A phenylalanine on a helix of the target, an SCP2 domain-containing protein from Actinomycetes, lay at the heart of the site where this nanobody was modelled. Every structure and every effect on binding described here came from computation, not from measurement.

Target sequence: MASLEQCRAAAEQLAARLRGDPATDKEPPDPDLIAAARVDRTLSCRLTDLGGFLSARLRDGALENITARAGEPPNPRADIRLAMTGDDLLRLADGSLALAAAMASGRVRVNASFKDLLRLRTLL

Starting nanobody: QVQLQESGGGLVQAGGSLRLSCAASGRTSSIYATGWFRKAPGKEREFVAAINWTVGIIYYADSVKGRFAFSRDNAKNTVYLQMNSLKPEDTAVYYCVALVLYRTSSGKYKMDDYWGQGTQVTVSS

Predicted starting complex, target first:
């Protein structure tokens, strides 16, 4: 069973992979993703098997300012609202679960506007 | 592959109504979201309305809220846009668009957008 701190650390690992950090992925993001991700959005991720959530900021294709807190995400709601188990977040971070597959199967639920879904496709 | 076929456009007087349809075929189980955009001459494509199928939430542009209603018939793989209280400013080519999330033959996942041919809506004053 994942802990809230494990989930926060897993999210930091995912953030490094999105930046194309050599320690996390052999294939860096497409350079065109930088131009497509020139927006500033807030994110929350409810950890459905834990009593907590993560908050972060998506800016220029990067995931920043990751925090983990107990309870439910506060108002005003984040622009992009995710829900998943803490264990699935760990699987995303270690690469055993692909984000797109998890979205397709409903293991990761994404509540976002249509335009924000288009922006997210640049991260897949 | 996903194919989209719009219908229901036409000429209508201001204050009138039209109902647009968009029938989807192909890999419809891979559709993640479906929506409507419109394009008027000299303007960028504008978001109108969409549904995110995984959460069932319908989104509207502010300019059409209260006038347009998005609906669906899953048995026919068809979405609709009921357009009421039409204004000359609603004149545009209306496009159905699907965001499709699929696994490629190499095993990687992609999300692509697929667009219909468009249907002309003209609102006369």
């Amino acid at each position: 069973m994942a802990s809230l701190e494990q989930c926060r650390a897993a999210a930091e690992q995912l953030a490094a992979r999105l930046r194309g950090d050599p320690a996390t992925d052999k294939e860096p993001p497409d350079p065109d993703l930088i131009a497509a991700a020139r927006v500033d959005r807030t994110l929350s991720c409810r950890l459905t098997d834990l009593g907590g959530f993560l908050s972060a900021r998506l800016r220029d294709g990067a995931l920043e300012n990751i925090t983990a807190r107990a309870g439910e995400p506060p108002n005003p709601r984040a622009d992009i609202r995710l829900a998943m188990t803490g264990d699935d977040l760990l699987r995303l971070a270690d690469g055993s679960l692909a984000l797109a597959a998890a979205m397709a199967s409903g293991r990761v639920r994404v509540n976002a506007s249509f335009k924000d879904l288009l922006r997210l496709r640049t991260l897949l | 592959q996903v194919q989209l076929q719009e219908s229901g456009g036409g000429l209508v007087q201001a204050g009138g109504s039209l109902r647009l349809s968009c029938a989807a075929s192909g890999r419809t189980s891979s559709i993640y979201a479906t929506g409507w955009f419109r394009k008027a001459p000299g303007k960028e494509r504008e978001f109108v309305a969409a549904i995110n199928w995984t959460v069932g939430i319908i989104y509207y542009a502010d300019s059409v809220k209260g006038r347009f209603a998005f609906s669906r018939d899953n048995a026919k793989n068809t979405v609709y846009l009921q357009m009421n209280s039409l204004k000359p400013e609603d004149t545009a080519v209306y496009y159905c668009v699907a965001l499709v999330l699929y696994r490629t033959s190499s095993g990687k996942y992609k999300m692509d957008d697929y667009w219909g041919q468009g249907t002309q809506v003209t609102v006369s004053s």

Residues are numbered sequentially along each chain, not by an antibody scheme. At the start, that phenylalanine, target Phe114, was surrounded by binder Ala33, Phe37, Phe47, Ala50, Val97 and Leu99. The binder's CDR2 made hydrogen bonds along target residues 110 to 112, while CDR3 reached over the nearby helices. Each round edited the incumbent, the best design so far, and was judged against it.

Round 1 made the CDR2 edit T54S, and predicted affinity rose. The threonine had only grazed target Met103, and the serine, a methyl group smaller, had no lasting partner. The contacts did not explain the gain, but Ser54 was carried forward.

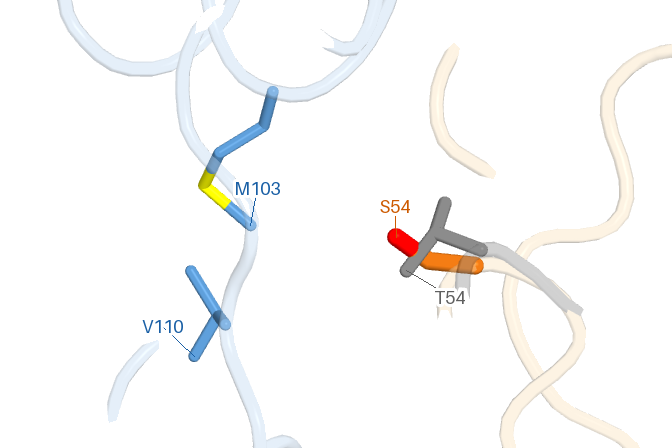
T54S is shown near target Met103 and Val110, with the old side chain gray, the new one orange and target residues blue. Here and below, any dashes link polar atoms that lie close in one sampled model; the text goes by what most predictions agree on, which may be fewer bonds.

Round 2 tried L99F in CDR3, and computed binding went down sharply. The leucine had nestled against target Phe114, Leu117 and Leu118, whereas the phenylalanine traded Leu117 for Arg121. Both side chains are hydrophobic, so the trouble probably lay in the ring's size and shape. Leu99 stayed.

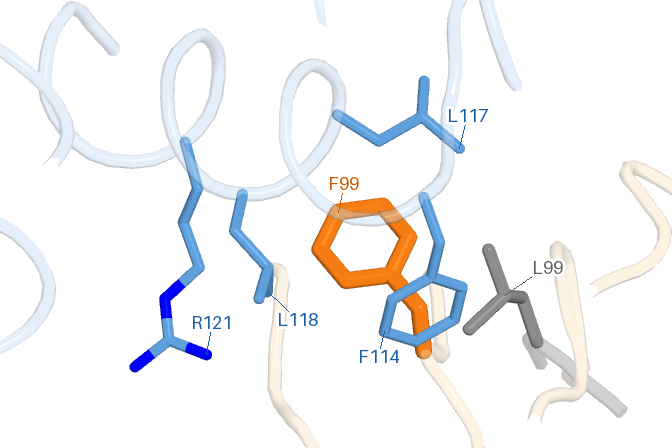
L99F is shown with target Phe114, Leu117, Leu118 and Arg121.

In round 3, the CDR2 edit V55I outperformed the incumbent in silico. Valine had rested on target Asn111, and isoleucine also reached Arg109 on the same strand, suggesting that one more carbon covered this surface better. Elsewhere, binder Phe37 picked up target Lys115, while binder Tyr59 lost its hydrogen bond to the backbone of target Ala112. Ile55 joined the incumbent.

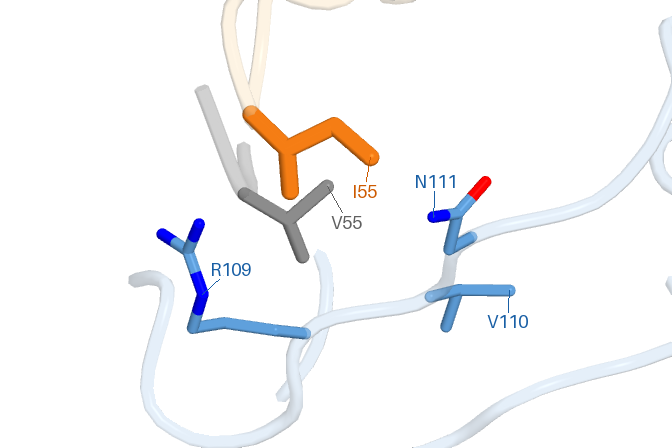
V55I is shown beside target Arg109, Val110 and Asn111.

Round 4 introduced V100A in CDR3, and predicted affinity held about level. Neither side chain engaged the target consistently, which may be why trimming it mattered little, although binder Phe37 let go of target Lys115. The edit was not kept.

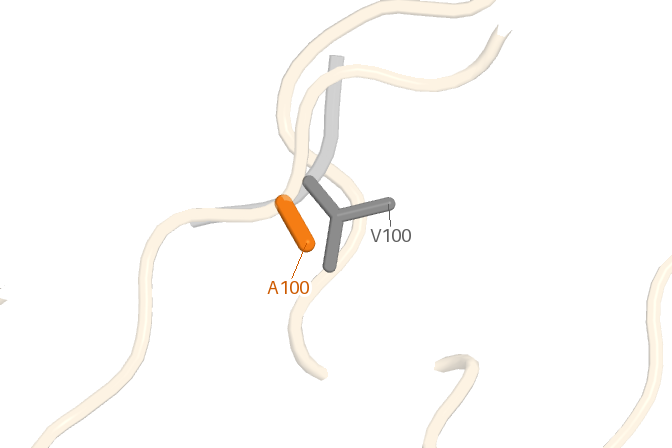
V100A is shown with no target residue near enough to draw.

Round 5 combined Y59L in CDR2 with Y109H and D112V in CDR3, and predicted affinity fell. Leu59, lacking tyrosine's hydroxyl, gave up the hydrogen bond to target Asn111. His109 kept target Ala100 and Ala101 but lost Ala104. Val112 dropped a faint contact with target Arg121, against which binder Asp113 now packed. The missing hydrogen bond was a plausible cause, though Y59L was never tested alone. All three were discarded.

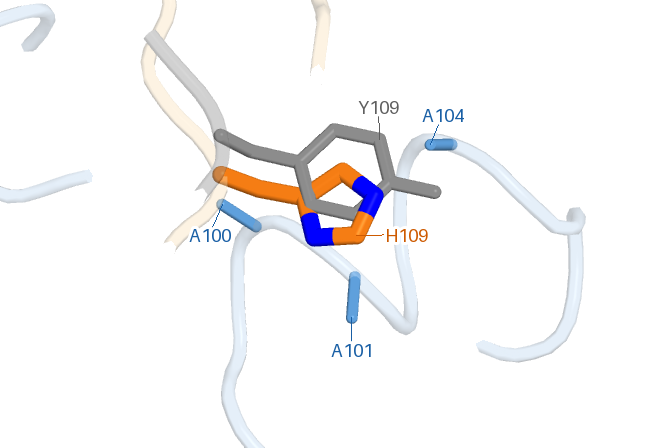
Y109H is shown with target Ala100, Ala101 and Ala104.

Round 6 repeated L99F, now with Ile55 present, and the variant underperformed badly in silico. This time the ring kept all of leucine's partners and added target Arg121. Binder Asp112 also formed a salt bridge with target Lys26 and binder Met111 reached target Ala100, while binder Tyr109 lost target Ala104. Extra contacts evidently need not mean a better fit, and the incumbent stood.

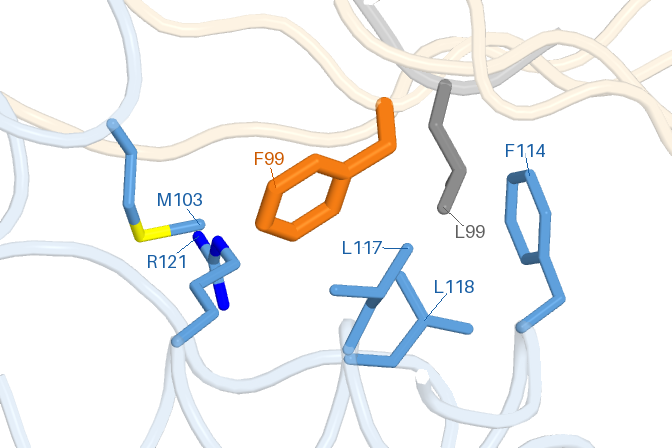
L99F is shown among target Met103, Phe114, Leu117, Leu118 and Arg121.

Round 7 brought L101I, M111I and D113N into CDR3, and computed binding went up. Ile101 added target Ala100 to the leucine's partners, Met103 and Ala104. Where binder Met111 had leaned only on target Arg121, isoleucine also met Ala100, Leu120 and Leu124. Asn113 gave up aspartate's salt bridge with target Arg121, but lay against that residue and Leu118 and hydrogen-bonded to the latter's backbone, as an amide donor can.

Binder Phe37 and Val97 also gained target Leu118, while binder Leu99 left target Phe114. Broader hydrophobic packing on the helices may have helped, but no single edit could be credited. All three were carried forward.

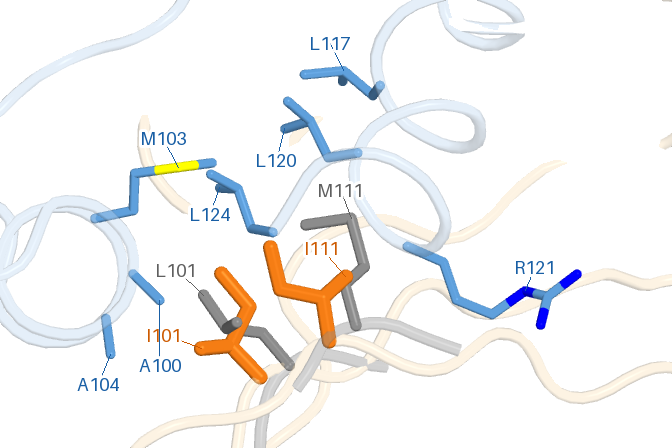
M111I and L101I are shown with target Ala100, Met103, Ala104, Leu120, Arg121 and Leu124.

Round 8 joined Y32T and G35M in CDR1 to D112N in CDR3, and predicted affinity fell steeply. The nanobody settled in a different orientation. Position 32 went from resting on target Met103 to brushing Leu124, position 35 moved from the edge of target Phe114 onto Ala100 and Ala101, and position 112 lost its light touch on target Arg121. Methionine may have needed more room than glycine's site offered, though the other edits clouded that reading. None was kept.

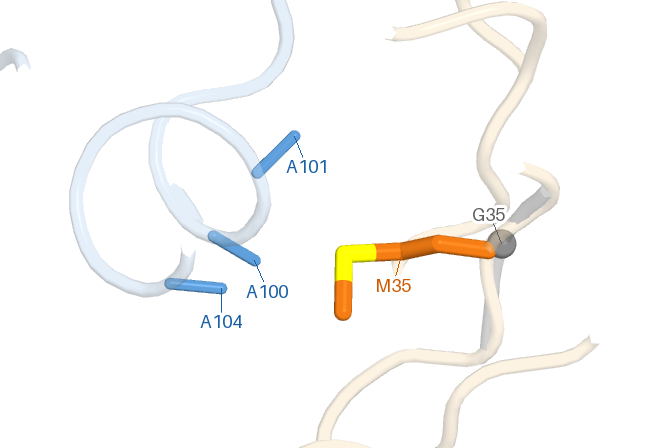
G35M is shown with target Ala100, Ala101 and Ala104, the old binder laid onto the new pose.

With V97G, Y109L and D112S, all in CDR3, round 9 sent computed binding far down. The variant could not be placed reliably, so its contacts were unknown. In the incumbent, Val97 had supported target Phe114 and Leu118, Tyr109 had covered target Ala100, Ala101 and Ala104, and Asp112 had skimmed target Arg121. Thinning two hydrophobic patches at once may have been too much, and the edits were dropped.

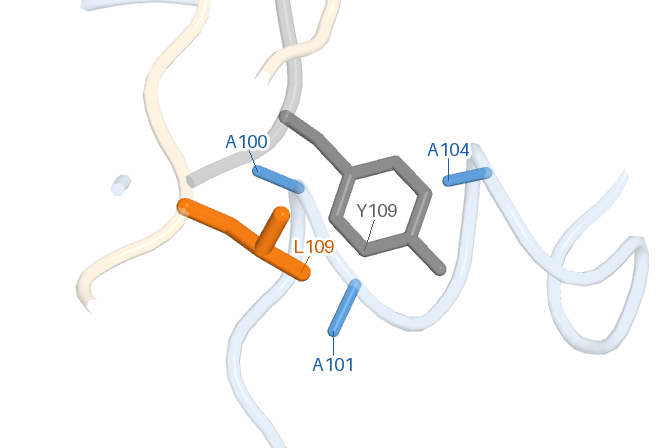
Y109L is shown with target Ala100, Ala101 and Ala104.

Round 10 tested Y32R, S54G and Y109G, one in each CDR, and heavily underperformed in silico. No dependable model of the complex emerged. The edits put a charge where tyrosine had met target Met103, removed a marginally involved serine, and stripped the ring from the target's alanine patch. Their effects could not be separated, and the incumbent remained.

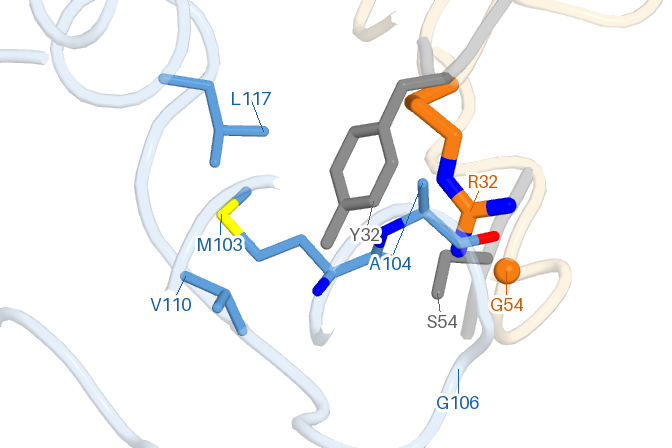
Y32R and S54G are laid onto the earlier pose, near target Met103, Ala104, Val110 and Leu117.

Round 11 made the single edit Y109W, and computed binding was essentially unchanged. Tryptophan lay on target Ala100, Ala101 and Ala104 just as tyrosine had. These small side chains probably formed a shallow surface suited to either ring. Tyr109 was retained.

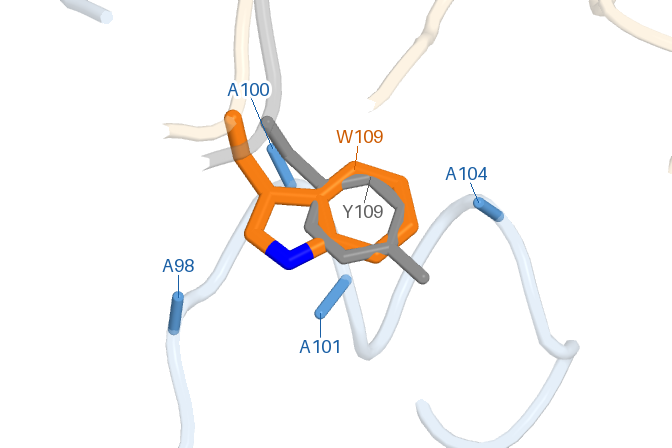
Y109W is shown with target Ala98, Ala100, Ala101 and Ala104.

Round 12 introduced L99W, and predicted affinity fell a long way. The leucine had sat against target Leu117 and Leu118, while the tryptophan variant had no trustworthy placement. Together with the phenylalanine results, this suggested a space unsuited to bulky rings. Leu99 stayed.

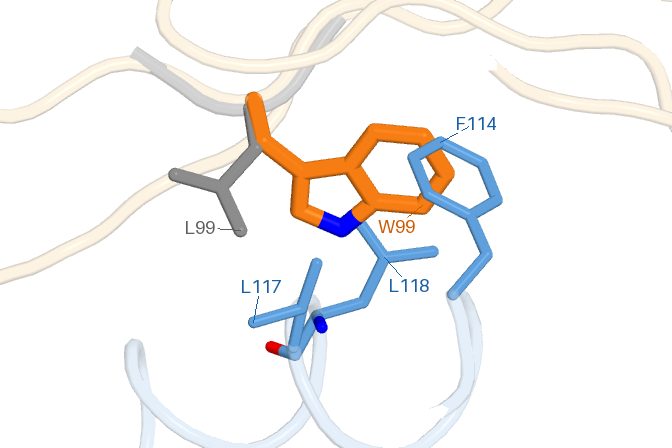
L99W is laid onto the earlier pose beside target Phe114, Leu117 and Leu118.

In round 13, the CDR3 edits Y109W, I111M and D112E roughly matched the incumbent in silico. Trp109 kept the alanine patch, and Glu112, like aspartate, only skimmed target Arg121. Met111 held target Ala100 and Leu120 but exchanged Arg121 and Leu124 for Met103, while binder Leu99 lost target Leu118. Each edit preserved its residue's chemical character, perhaps explaining the tolerance. None was adopted.

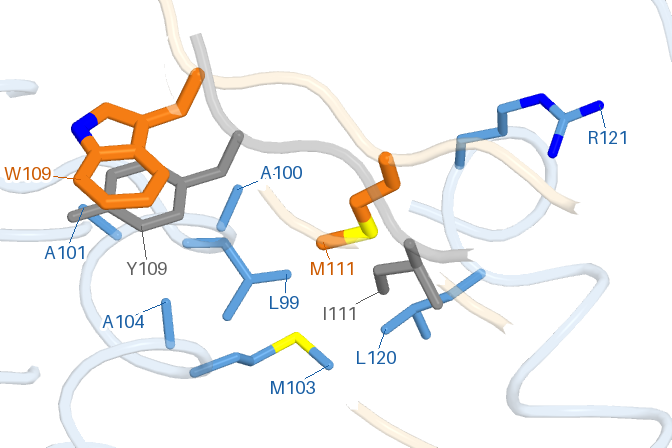
I111M and Y109W are shown with target Ala100, Ala101, Met103, Ala104, Leu120 and Arg121.

Round 14 tried I55Y in CDR2, and computed binding went down markedly. Tyrosine kept target Arg109 but lost Asn111. Farther away, target Leu118 lost both its contact with binder Val97 and its backbone hydrogen bond with binder Asn113. The large ring may have shifted the nanobody where isoleucine's modest extension had fitted. Ile55 remained.

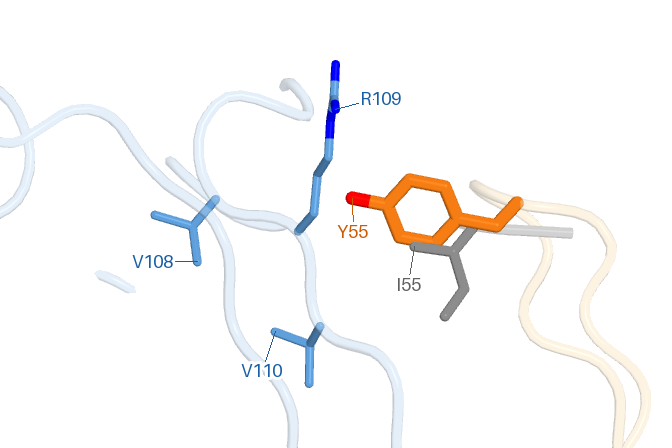
I55Y is shown with target Val108, Arg109 and Val110, the old binder laid onto the new pose.

Round 15 applied Y109H alone, and predicted affinity barely moved. The smaller ring held target Ala100 and Ala101 while losing Ala104. This hinted that round 5 had suffered from its other edits, although the incumbent had changed since then. Histidine was not carried forward.

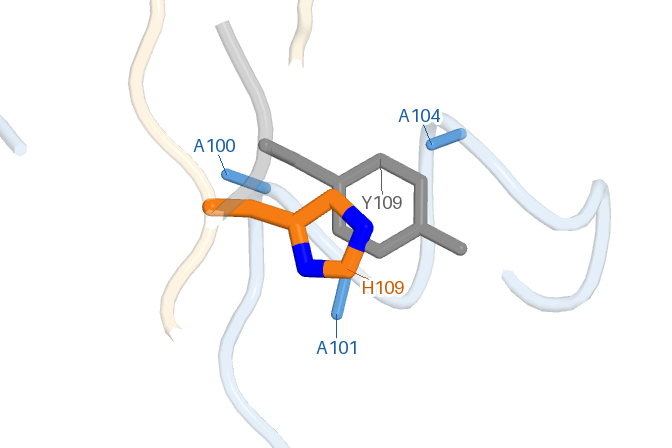
Y109H is shown beside target Ala100, Ala101 and Ala104.

Round 16 made the CDR1 edit G35L, which underperformed greatly in silico. Glycine had been just within reach of target Phe114, and the variant found no convincing position on the target. Like methionine earlier, leucine probably intruded on the space occupied by the target's ring. Gly35 stayed.

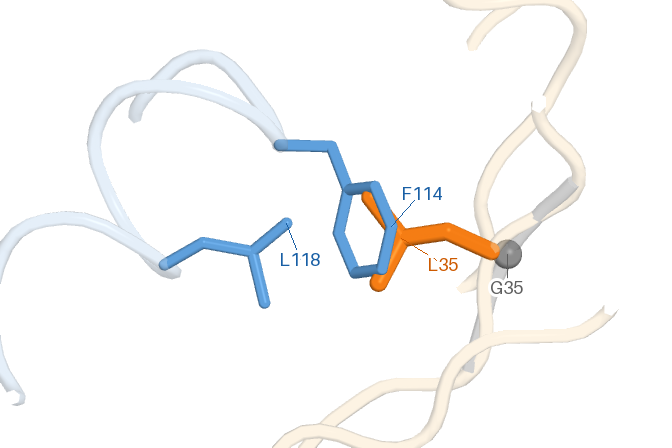
G35L is laid onto the earlier pose with target Phe114 and Leu118.

The best design overall was the incumbent from round 7, carrying T54S, V55I, L101I, M111I and D113N. Its predicted affinity was far above that of the starting nanobody, and its interface was modelled with confidence.

Final nanobody: QVQLQESGGGLVQAGGSLRLSCAASGRTSSIYATGWFRKAPGKEREFVAAINWSIGIIYYADSVKGRFAFSRDNAKNTVYLQMNSLKPEDTAVYYCVALVIYRTSSGKYKIDNYWGQGTQVTVSS

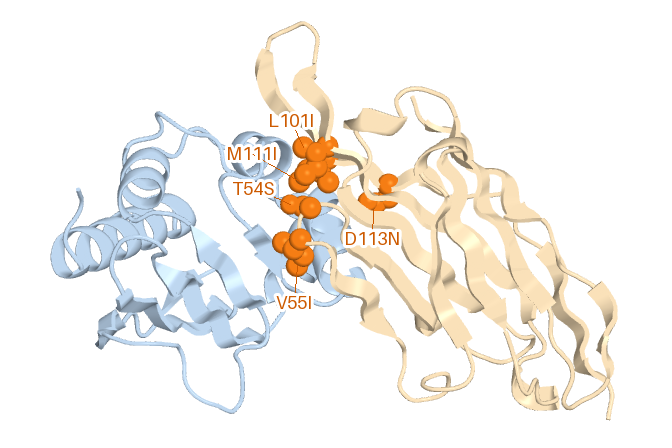
The final complex is shown with the target pale blue, the binder pale orange and the side chains that differ from the start as orange spheres.

The predictions favored a hydrophobic cradle for target Phe114, built from binder Ala33, Phe37, Phe47, Ala50 and Val97, with Gly35 apparently leaving room. Against the target's helices they favored medium aliphatic side chains at binder positions 99, 101 and 111, accompanied by Tyr32 on target Met103 and Asn113 bonded to the backbone of target Leu118. Binder position 109 covered the alanine patch about equally well as tyrosine, tryptophan or histidine. Near the target's strand, the preferred binder had Ser54 and Ile55 and retained the hydrogen bonds of Asn52 and Tyr59. The predictions argued against aromatic rings at binder positions 55 and 99, against bulk at 35 and, less certainly because the edits came in groups, against giving up Tyr32, Tyr59, Val97 or the ring at 109.